The starting design is an antibody Fv that sits across helices and loops of a bacterial chorismate mutase domain-containing protein.

Target: MRHQDTLAMLRAELDRIDVEFLAALGARVAVCRSIAHYKREHGVPMMQPHRIGVVQQRAARFAEAVDLDLTFMKRLYDLIIAETCRIEDLIIDADFGGSAA

Starting design: VH: EVQLQESGPSLVKPSQTLSLTCSVTGDSITRRYWSWIRKFPGNKLEYMGYINNKGNTEYHPSLKSRISITRDTSKNQYYLQLNSVTTEDTATYYCASLRHSVWGAGTTVTVSS VL: DIVLTQSPATLSVTPGDSVSLSCRASQSITLNLHWYQQKSHESPRLLIKYALQSVSGIPSRFSGSGSGTDFTLSINSVETEDFGMYFCQQTYSFPPTFGGGTKLEIK

Folding the sequences together gives this model.
Amino acid sequence: MRHQDTLAMLRAELDRIDVEFLAALGARVAVCRSIAHYKREHGVPMMQPHRIGVVQQRAARFAEAVDLDLTFMKRLYDLIIAETCRIEDLIIDADFGGSAA
Amino acid sequence: EVQLQESGPSLVKPSQTLSLTCSVTGDSITRRYWSWIRKFPGNKLEYMGYINNKGNTEYHPSLKSRISITRDTSKNQYYLQLNSVTTEDTATYYCASLRHSVWGAGTTVTVSS
Amino acid sequence: DIVLTQSPATLSVTPGDSVSLSCRASQSITLNLHWYQQKSHESPRLLIKYALQSVSGIPSRFSGSGSGTDFTLSINSVETEDFGMYFCQQTYSFPPTFGGGTKLEIK
């Protein structure tokens, strides 16, 4: 009974933290949309492998600092980066917000 | 919908300049990035370069000394010039949107004396 | 330039077979790899983007897997219209580069 109450408290804390995590991811995506619009408006070169490397290295350093599996962290950021690249492609390839009437 | 069509000569002599036109319909060329890609005999594909929505270009390093991609926004066309061609430039040339979601039909160019 | 090596060069199969086509990159390209199909006398058609992502209008029998340097295109139950050339392409670093292709042909 008492350990079930403790488990419920820990799960509630995890749920709260998950809300913060998802909010941060949403904010990251919003900034990536703004970057894509900036690139399109100013003609910035599209492929930024240096930037991808910086983001991956930061994630790897974090994983080491908090004892997370490096392979897990790399795969997580591969997925995040691929999604933001997909979003960038939509903005750059869809000038009128999608389609001509 | 966006459509692309290549046009230009099918035969060019060595040392001459290869000039191709891509005609774009269904969108303004100032609204997207546009590229040239070629396919050699033997099915090898090579990305040649692109022109962005502001008219700036980026070229494959091996072609940089002899390639030019330009546009005419009033005609809604963009162009490929490849100087000093050799028989190794014989290929099918495609225009395409940057992420290759839209391709032209391709035009085959033979470089031969 | 980043080199993409595709294998096998030719894959002979009977309709209904399931197959896997390999693409290996000379360095990590994360998930910035795309798969194309090109049939005789046609322009290339995008099948899979960013290694794993489906493309609208492409049959669900096409799927992609892999990350980093090793990538696979899978075709579950090959149909007669699937025969042709398959290319991988990286967009991690300029210039984008293509693999040498795998020819899928009827046995």

Every structure and outcome here is a computed view of the interface, and none is a laboratory measurement. Numbering is sequential along each chain. Binder residues carry VH or VL, and all others belong to the target.

VH hydrogen-bonds to the target's backbone at R40, E41 and G43 and rests against M46, D89, I92 and D93. The third VL loop covers M47, P49 and I52, while the first two lie along the helical stretch from D78 to D89. Each mutant is made from, and compared with, the best design so far, which we call the template.

## Mutant 1: VL N32M

VL N32, in CDR-L1, only grazes I52 and C85. With VL N32M, is binding tightened or loosened?

Prediction: tightened, by the look of it. Methionine packs against I81, A82 and C85, and this nonpolar patch probably suits it better than an amide. Although two VH contacts lapse, this becomes the template.

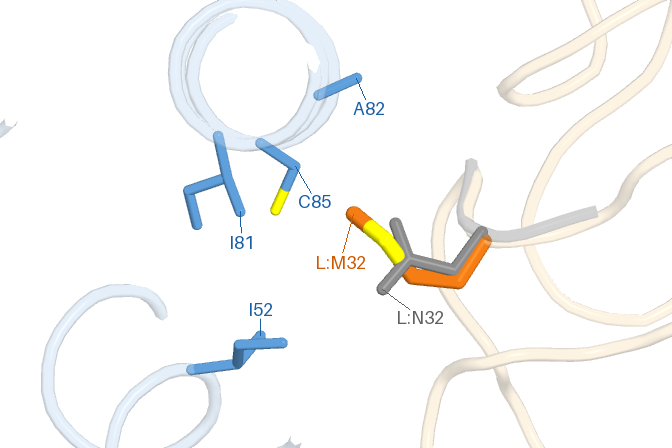
VL N32M beside I52, I81, A82 and C85, with the old side chain gray, the new one orange and target residues blue. Only one of the repeated predictions is pictured each time, with dashes for its possible hydrogen bonds; the text follows the consensus of the predictions, so the two can differ.

## Mutant 2: VL Y92F

VL Y92, in CDR-L3, lies against P49 and I52. Can you tell me whether VL Y92F binds less or more avidly than the template?

Prediction: about equally avidly, so the template stays. Phenylalanine keeps both contacts, suggesting that the hydroxyl adds little.

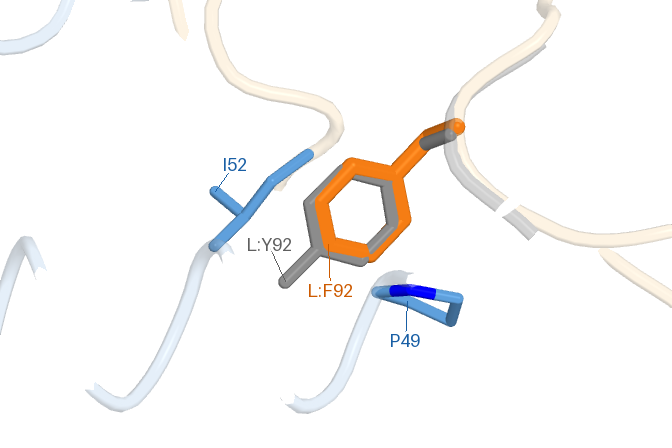
VL Y92F beside P49 and I52.

## Mutant 3: VH R32A

VH R32, in CDR-H1, now just brushes I92, D93 and F96. Statement: VH R32A would impair recognition. True?

Prediction: not true; recognition stays about steady, and we keep the template. Alanine makes no lasting contact, and nearby hydrogen bonds reshuffle. The arginine seems dispensable in this setting.

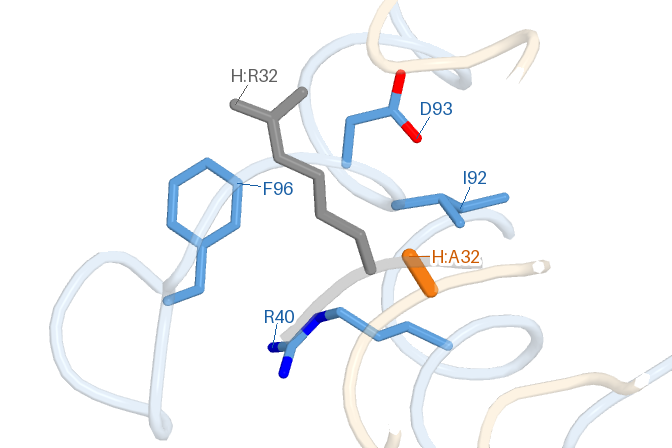
VH R32A with R40, I92, D93 and F96.

## Mutant 4: VL Y92S

Return to VL Y92, resting on P49 and I52. Does VL Y92S tighten or loosen binding?

Prediction: it appears to loosen it. Serine only skims M47 and P49. Since phenylalanine is tolerated, the ring's broad nonpolar surface is probably what counts.

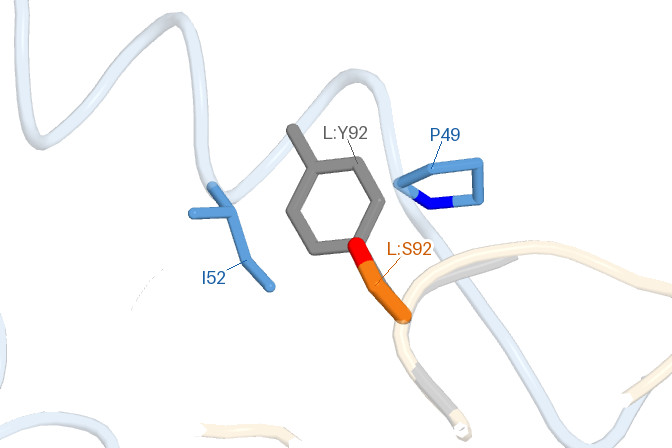
VL Y92S beside P49 and I52.

## Mutant 5: VH R31Y/H100R and VL S28D/Q53R

VH R31 has a backbone hydrogen bond to R40, and VH H100, in CDR-H3, has no stable contact. VL S28, in CDR-L1, grazes K74, while VL Q53, in CDR-L2, grazes A82, E83 and R86. With all four substitutions, would you expect less or more avid binding?

Prediction: more avid, and all four enter the template. VH Y31 keeps the backbone bond, VH R100 reaches D93, and VL D28 forms a salt bridge with K74. VL R53 leans on R86 despite their like charges. Better charge pairing at K74 and D93 may help, but this mutant cannot apportion the credit.

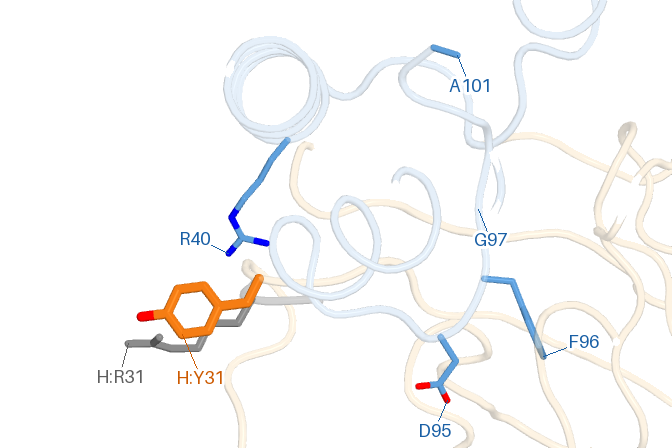
VH R31Y with R40, D95, F96, G97 and A101.

## Mutant 6: VH Y50D and VL D28I

VH Y50, in CDR-H2, presses on M46 and hydrogen-bonds to its backbone, while VL D28 pairs with K74. Suppose I say that VH Y50D with VL D28I impairs recognition. True?

Prediction: true, recognition is impaired. VH D50 still touches M46 but loses the hydrogen bond, and VL I28 finds no steady partner. Either loss could be responsible.

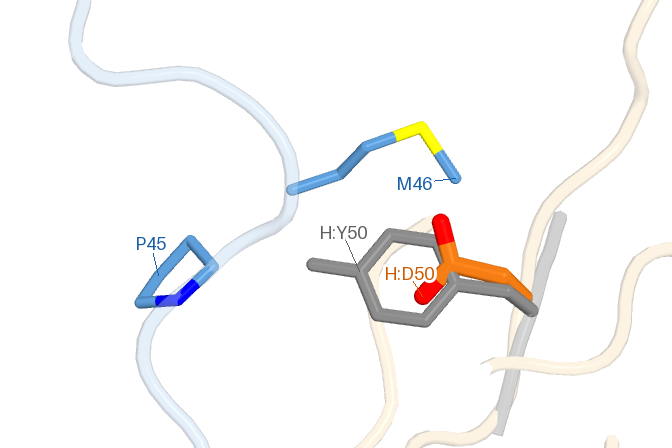
VH Y50D beside P45 and M46.

## Mutant 7: VL D28S

VL D28S restores the original serine in place of the aspartate paired with K74. Is binding tightened or loosened?

Prediction: loosened, it seems. Serine holds no steady contact and nothing else shifts, so the salt bridge to K74 probably contributes in its own right.

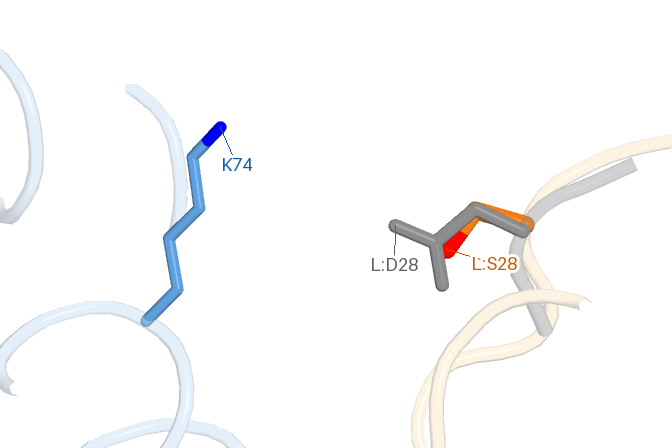
VL D28S beside K74.

## Mutant 8: VH S101T and VL Q89G

Neither VH S101, in CDR-H3, nor VL Q89, in CDR-L3, touches the target consistently. With VH S101T and VL Q89G, does the Fv bind less or more avidly?

Prediction: less avidly. The new residues make no steady contact either, but VH R99 loses its hold on I92 and the M46 backbone, and VH R100 leaves D93. One or both of the original residues may help position CDR-H3.

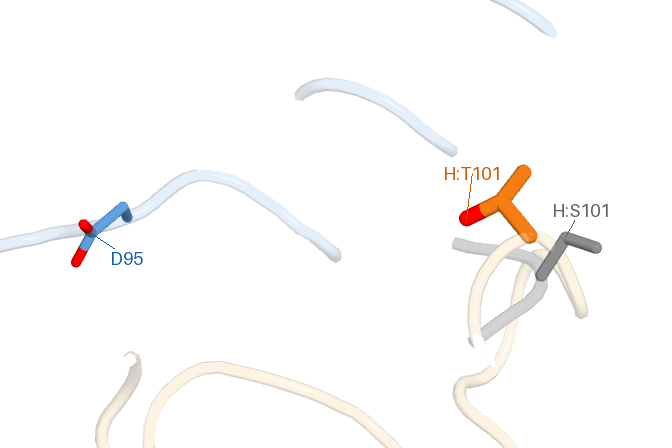
VH S101T with D95.

## Mutant 9: VH Y50I

VH Y50I replaces only the tyrosine that packs against M46 and bonds to its backbone. Statement: this would impair recognition. True?

Prediction: true, recognition suffers. Isoleucine hardly reaches M46. Both it and aspartate lose the hydrogen bond, which suggests that this site favors tyrosine's combination of reach and hydroxyl.

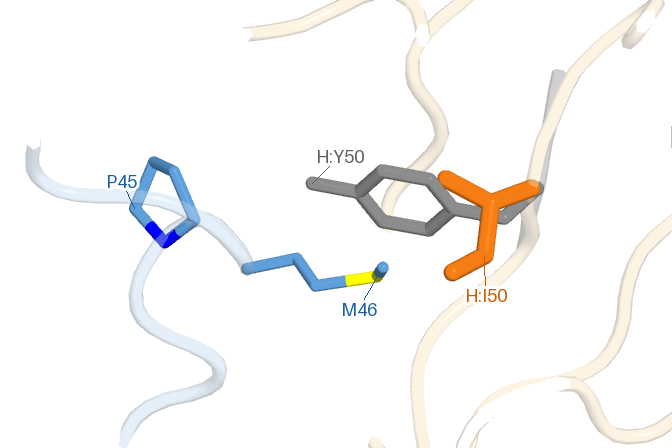
VH Y50I beside P45 and M46.

## Mutant 10: VL T91S

VL T91, in CDR-L3, sits against M47, and VL T91S removes a methyl group. Does binding tighten or loosen?

Prediction: it looks tighter, and the substitution joins the template. Serine only brushes M47, while VH R99 gains a salt bridge with D93. The smaller residue may let the interface settle differently, though that link is indirect.

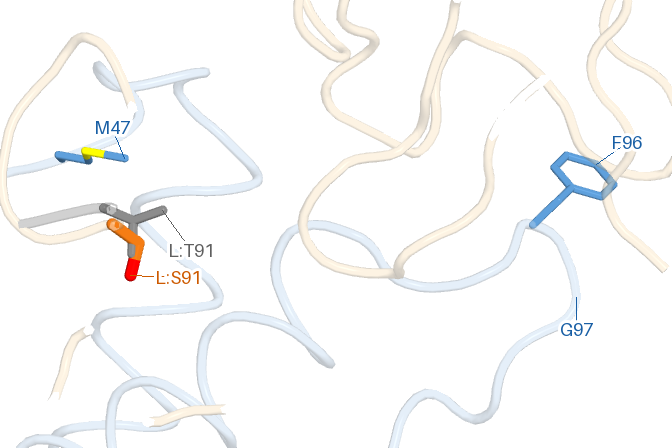
VL T91S with M47, F96 and G97.

## Mutant 11: VH Y33F/R99F

VH Y33 packs against M46 and I92 and has backbone hydrogen bonds with V44 and D93. VH R99, in CDR-H3, lies along D89 and I92 and pairs with D93. Tell me, does VH Y33F/R99F bind less or more avidly?

Prediction: far less avidly. VH F33 keeps the packing without the hydrogen bonds, and VH F99 meets D89, D93 and D95 with no charge to offer them. Lost polar bonding is the likely cost, though the two effects are not separated.

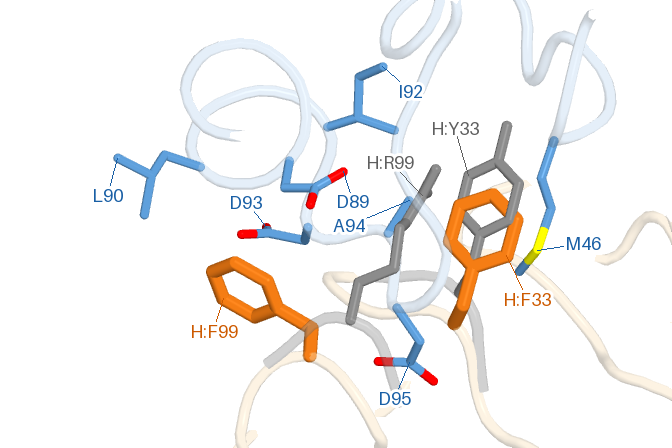
VH Y33F/R99F among M46, D89, I92, D93 and D95.

## Mutant 12: VL F94L/P96V

In CDR-L3, VL F94 now only skims M47, while VL P96 nestles against it. The claim is that VL F94L/P96V impairs recognition. True?

Prediction: true, and severely. VL L94 gains packing on M47 as VL V96 draws away, and the salt bridge from VH R99 to D93 goes, along with VH contacts to G43. Replacing the ring or the proline may reshape this loop where it meets VH.

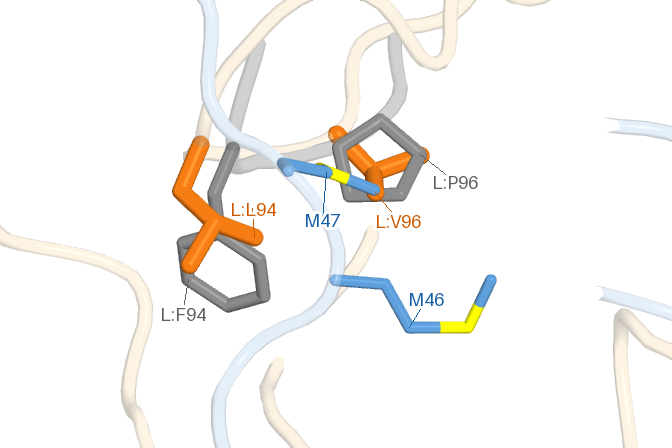
VL F94L/P96V beside M46 and M47.

## Mutant 13: VH E58V and VL F94L

VH E58, in CDR-H2, lightly touches P45 and M46, as VL F94 does M47. With VH E58V and VL F94L, is binding tightened or loosened?

Prediction: greatly loosened. VH V58 has no stable contact, VL L94 again packs against M47, and VH again loses contacts with G43. Suspicion falls on the shared VL F94L, but neither mutant tests it alone.

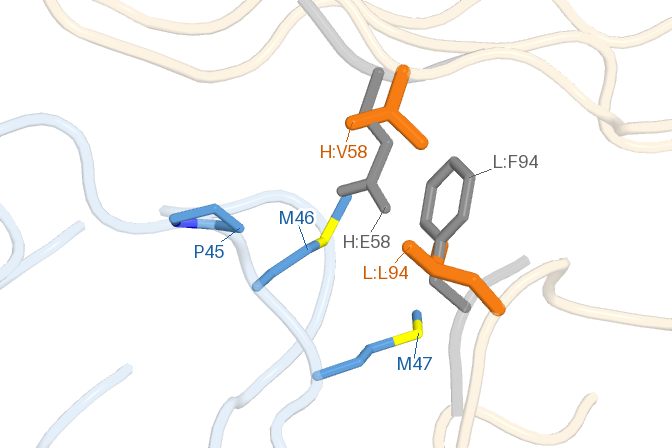
VH E58V and VL F94L beside P45, M46 and M47.

## Mutant 14: VH K54Y/R99I

VH K54, in CDR-H2, touches E41 and G43 and bonds to the E41 backbone, while VH R99 pairs with D93. Would you say VH K54Y/R99I binds less or more avidly?

Prediction: much less avidly. VH Y54 spreads over R40, E41 and H42 and adds a bond to the R40 backbone. VH I99 touches D89 and D93 but cannot form a salt bridge. That loss is a plausible cause, though the tyrosine may share the blame.

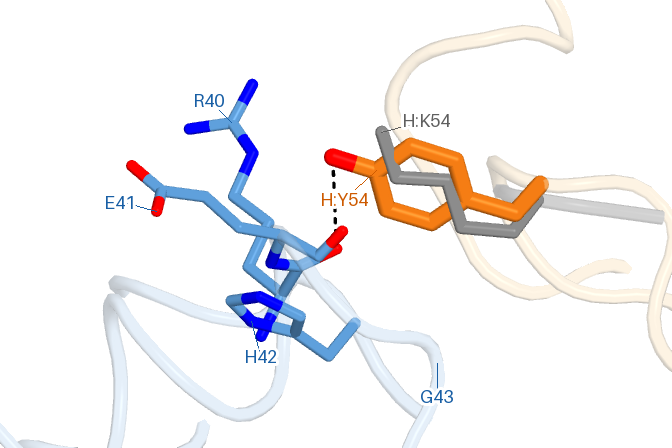
VH K54Y beside R40, E41, H42 and G43.

## Mutant 15: VH N53Y/K54E and VL Y50I/F94V

VH N53 and VH K54 bond to the backbone of R40 and E41, respectively. VL Y50, in CDR-L2, covers A82, C85 and R86 and bonds to D89, and VL F94 grazes M47. Statement: these four substitutions would impair recognition. True?

Prediction: true, by a wide margin. The Fv cannot be placed reliably on the target, so there are no new contacts to explain the result.

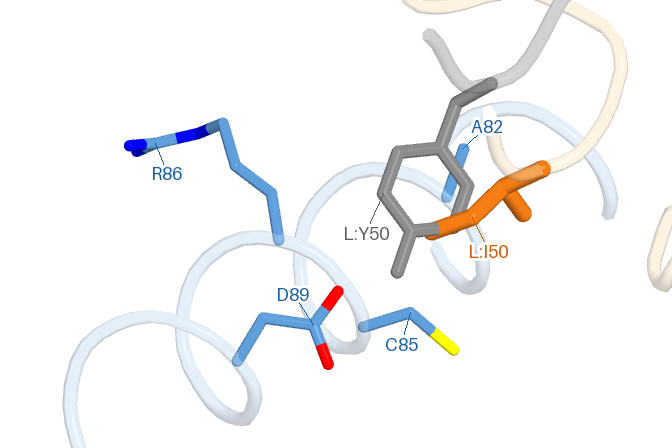
VL Y50I with A82, C85, R86 and D89.

## Mutant 16: VH N52T and VL M32L

VH N52, in CDR-H2, touches G43 and bonds to its backbone, while VL M32 now rests on C85. Do VH N52T and VL M32L together tighten or loosen binding?

Prediction: they appear to tighten it, and both enter the template. VH T52 stays against G43 without the hydrogen bond, and VL L32 stays on C85. VH K54 loses its bond to E41, but VH Y33 gains packing on G43 and V44, and VL Y50 bonds to the C85 backbone. A closer fit of these tyrosines, owed to either substitution or both, may explain the gain.

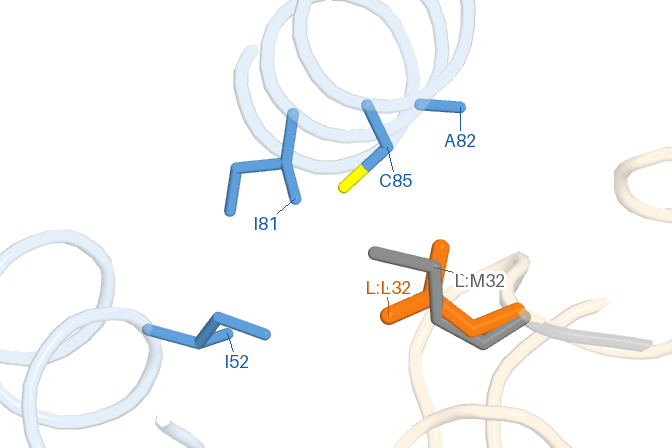
VL M32L beside I52, I81, A82 and C85.

## Mutant 17: VH N56I and VL T30E

VH N56, in CDR-H2, brushes H42 and G43, and VL T30, in CDR-L1, sits against D78. With VH N56I and VL T30E, is binding less or more avid?

Prediction: far less avid. VH I56 makes the same faint contacts. VL E30 reaches I52, hydrogen-bonds to Q56 and pairs with K74, but also brings its negative charge close to D78. Repulsion may outweigh those gains, or the isoleucine may carry a cost of its own.

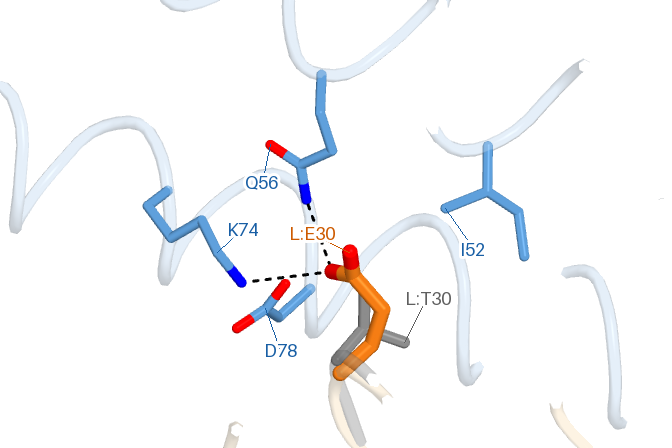
VL T30E among I52, Q56, K74 and D78.

## Mutant 18: VH R99Y

VH R99 lies against D89, I92 and D93, with a salt bridge to D93. Suppose I say that VH R99Y alone impairs recognition. True?

Prediction: true, recognition is greatly impaired. Tyrosine packs against M46, D89 and D93 without the salt bridge, and a new one from VH R32 to D93 does not compensate. As with phenylalanine and isoleucine, a neutral side chain seems a poor match for this acidic patch.

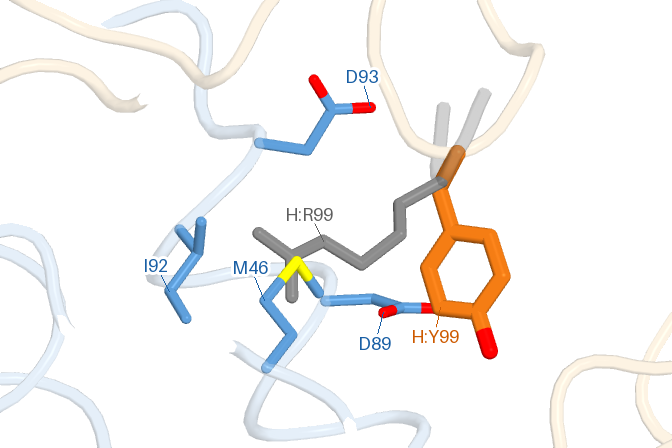
VH R99Y among M46, D89, I92 and D93.

## What the target wants

The best design overall is mutant 16, which carries VH R31Y/N52T/H100R and VL S28D/N32L/Q53R/T91S. It is predicted to bind far better than the start, with a confidently modelled interface.

Final design: VH: EVQLQESGPSLVKPSQTLSLTCSVTGDSITYRYWSWIRKFPGNKLEYMGYITNKGNTEYHPSLKSRISITRDTSKNQYYLQLNSVTTEDTATYYCASLRRSVWGAGTTVTVSS VL: DIVLTQSPATLSVTPGDSVSLSCRASQDITLLLHWYQQKSHESPRLLIKYALRSVSGIPSRFSGSGSGTDFTLSINSVETEDFGMYFCQQSYSFPPTFGGGTKLEIK

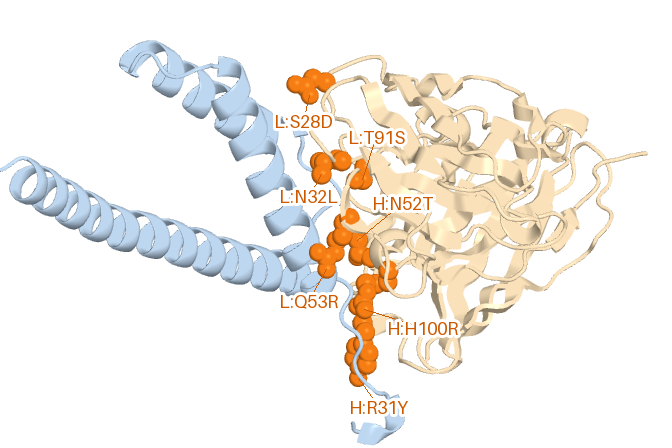
The whole final complex, with the target pale blue, the binder pale orange and side chains that differ from the start as orange spheres.

The predictions favor positive charge facing D89, D93 and D95. The strongest case is arginine at VH 99, joined in the final model by VH R32, VH R100 and VL K49. Opposite K74, they favor aspartate at VL 28.

Along the target's G43 to M47 loop, they favor tyrosine at VH 50, which both packs and hydrogen-bonds, and a small serine at VL 91. VH Y33 on that loop and VL Y50 on the helix also combine packing with hydrogen bonds, though neither is tested alone. The nonpolar patches are best matched by an aromatic ring at VL 92, over P49 and I52, and by leucine or methionine at VL 32, against C85.

The predictions argue against neutral replacements for VH R99 and against losing the ring at VH 50 or VL 92. Less certainly, they disfavor an acid beside D78 and changes to supporting residues such as VH S101, VL Q89, VL F94 and VL P96. A residue that scarcely touches this target may still hold the interface in shape, and added contacts do not guarantee better predicted binding.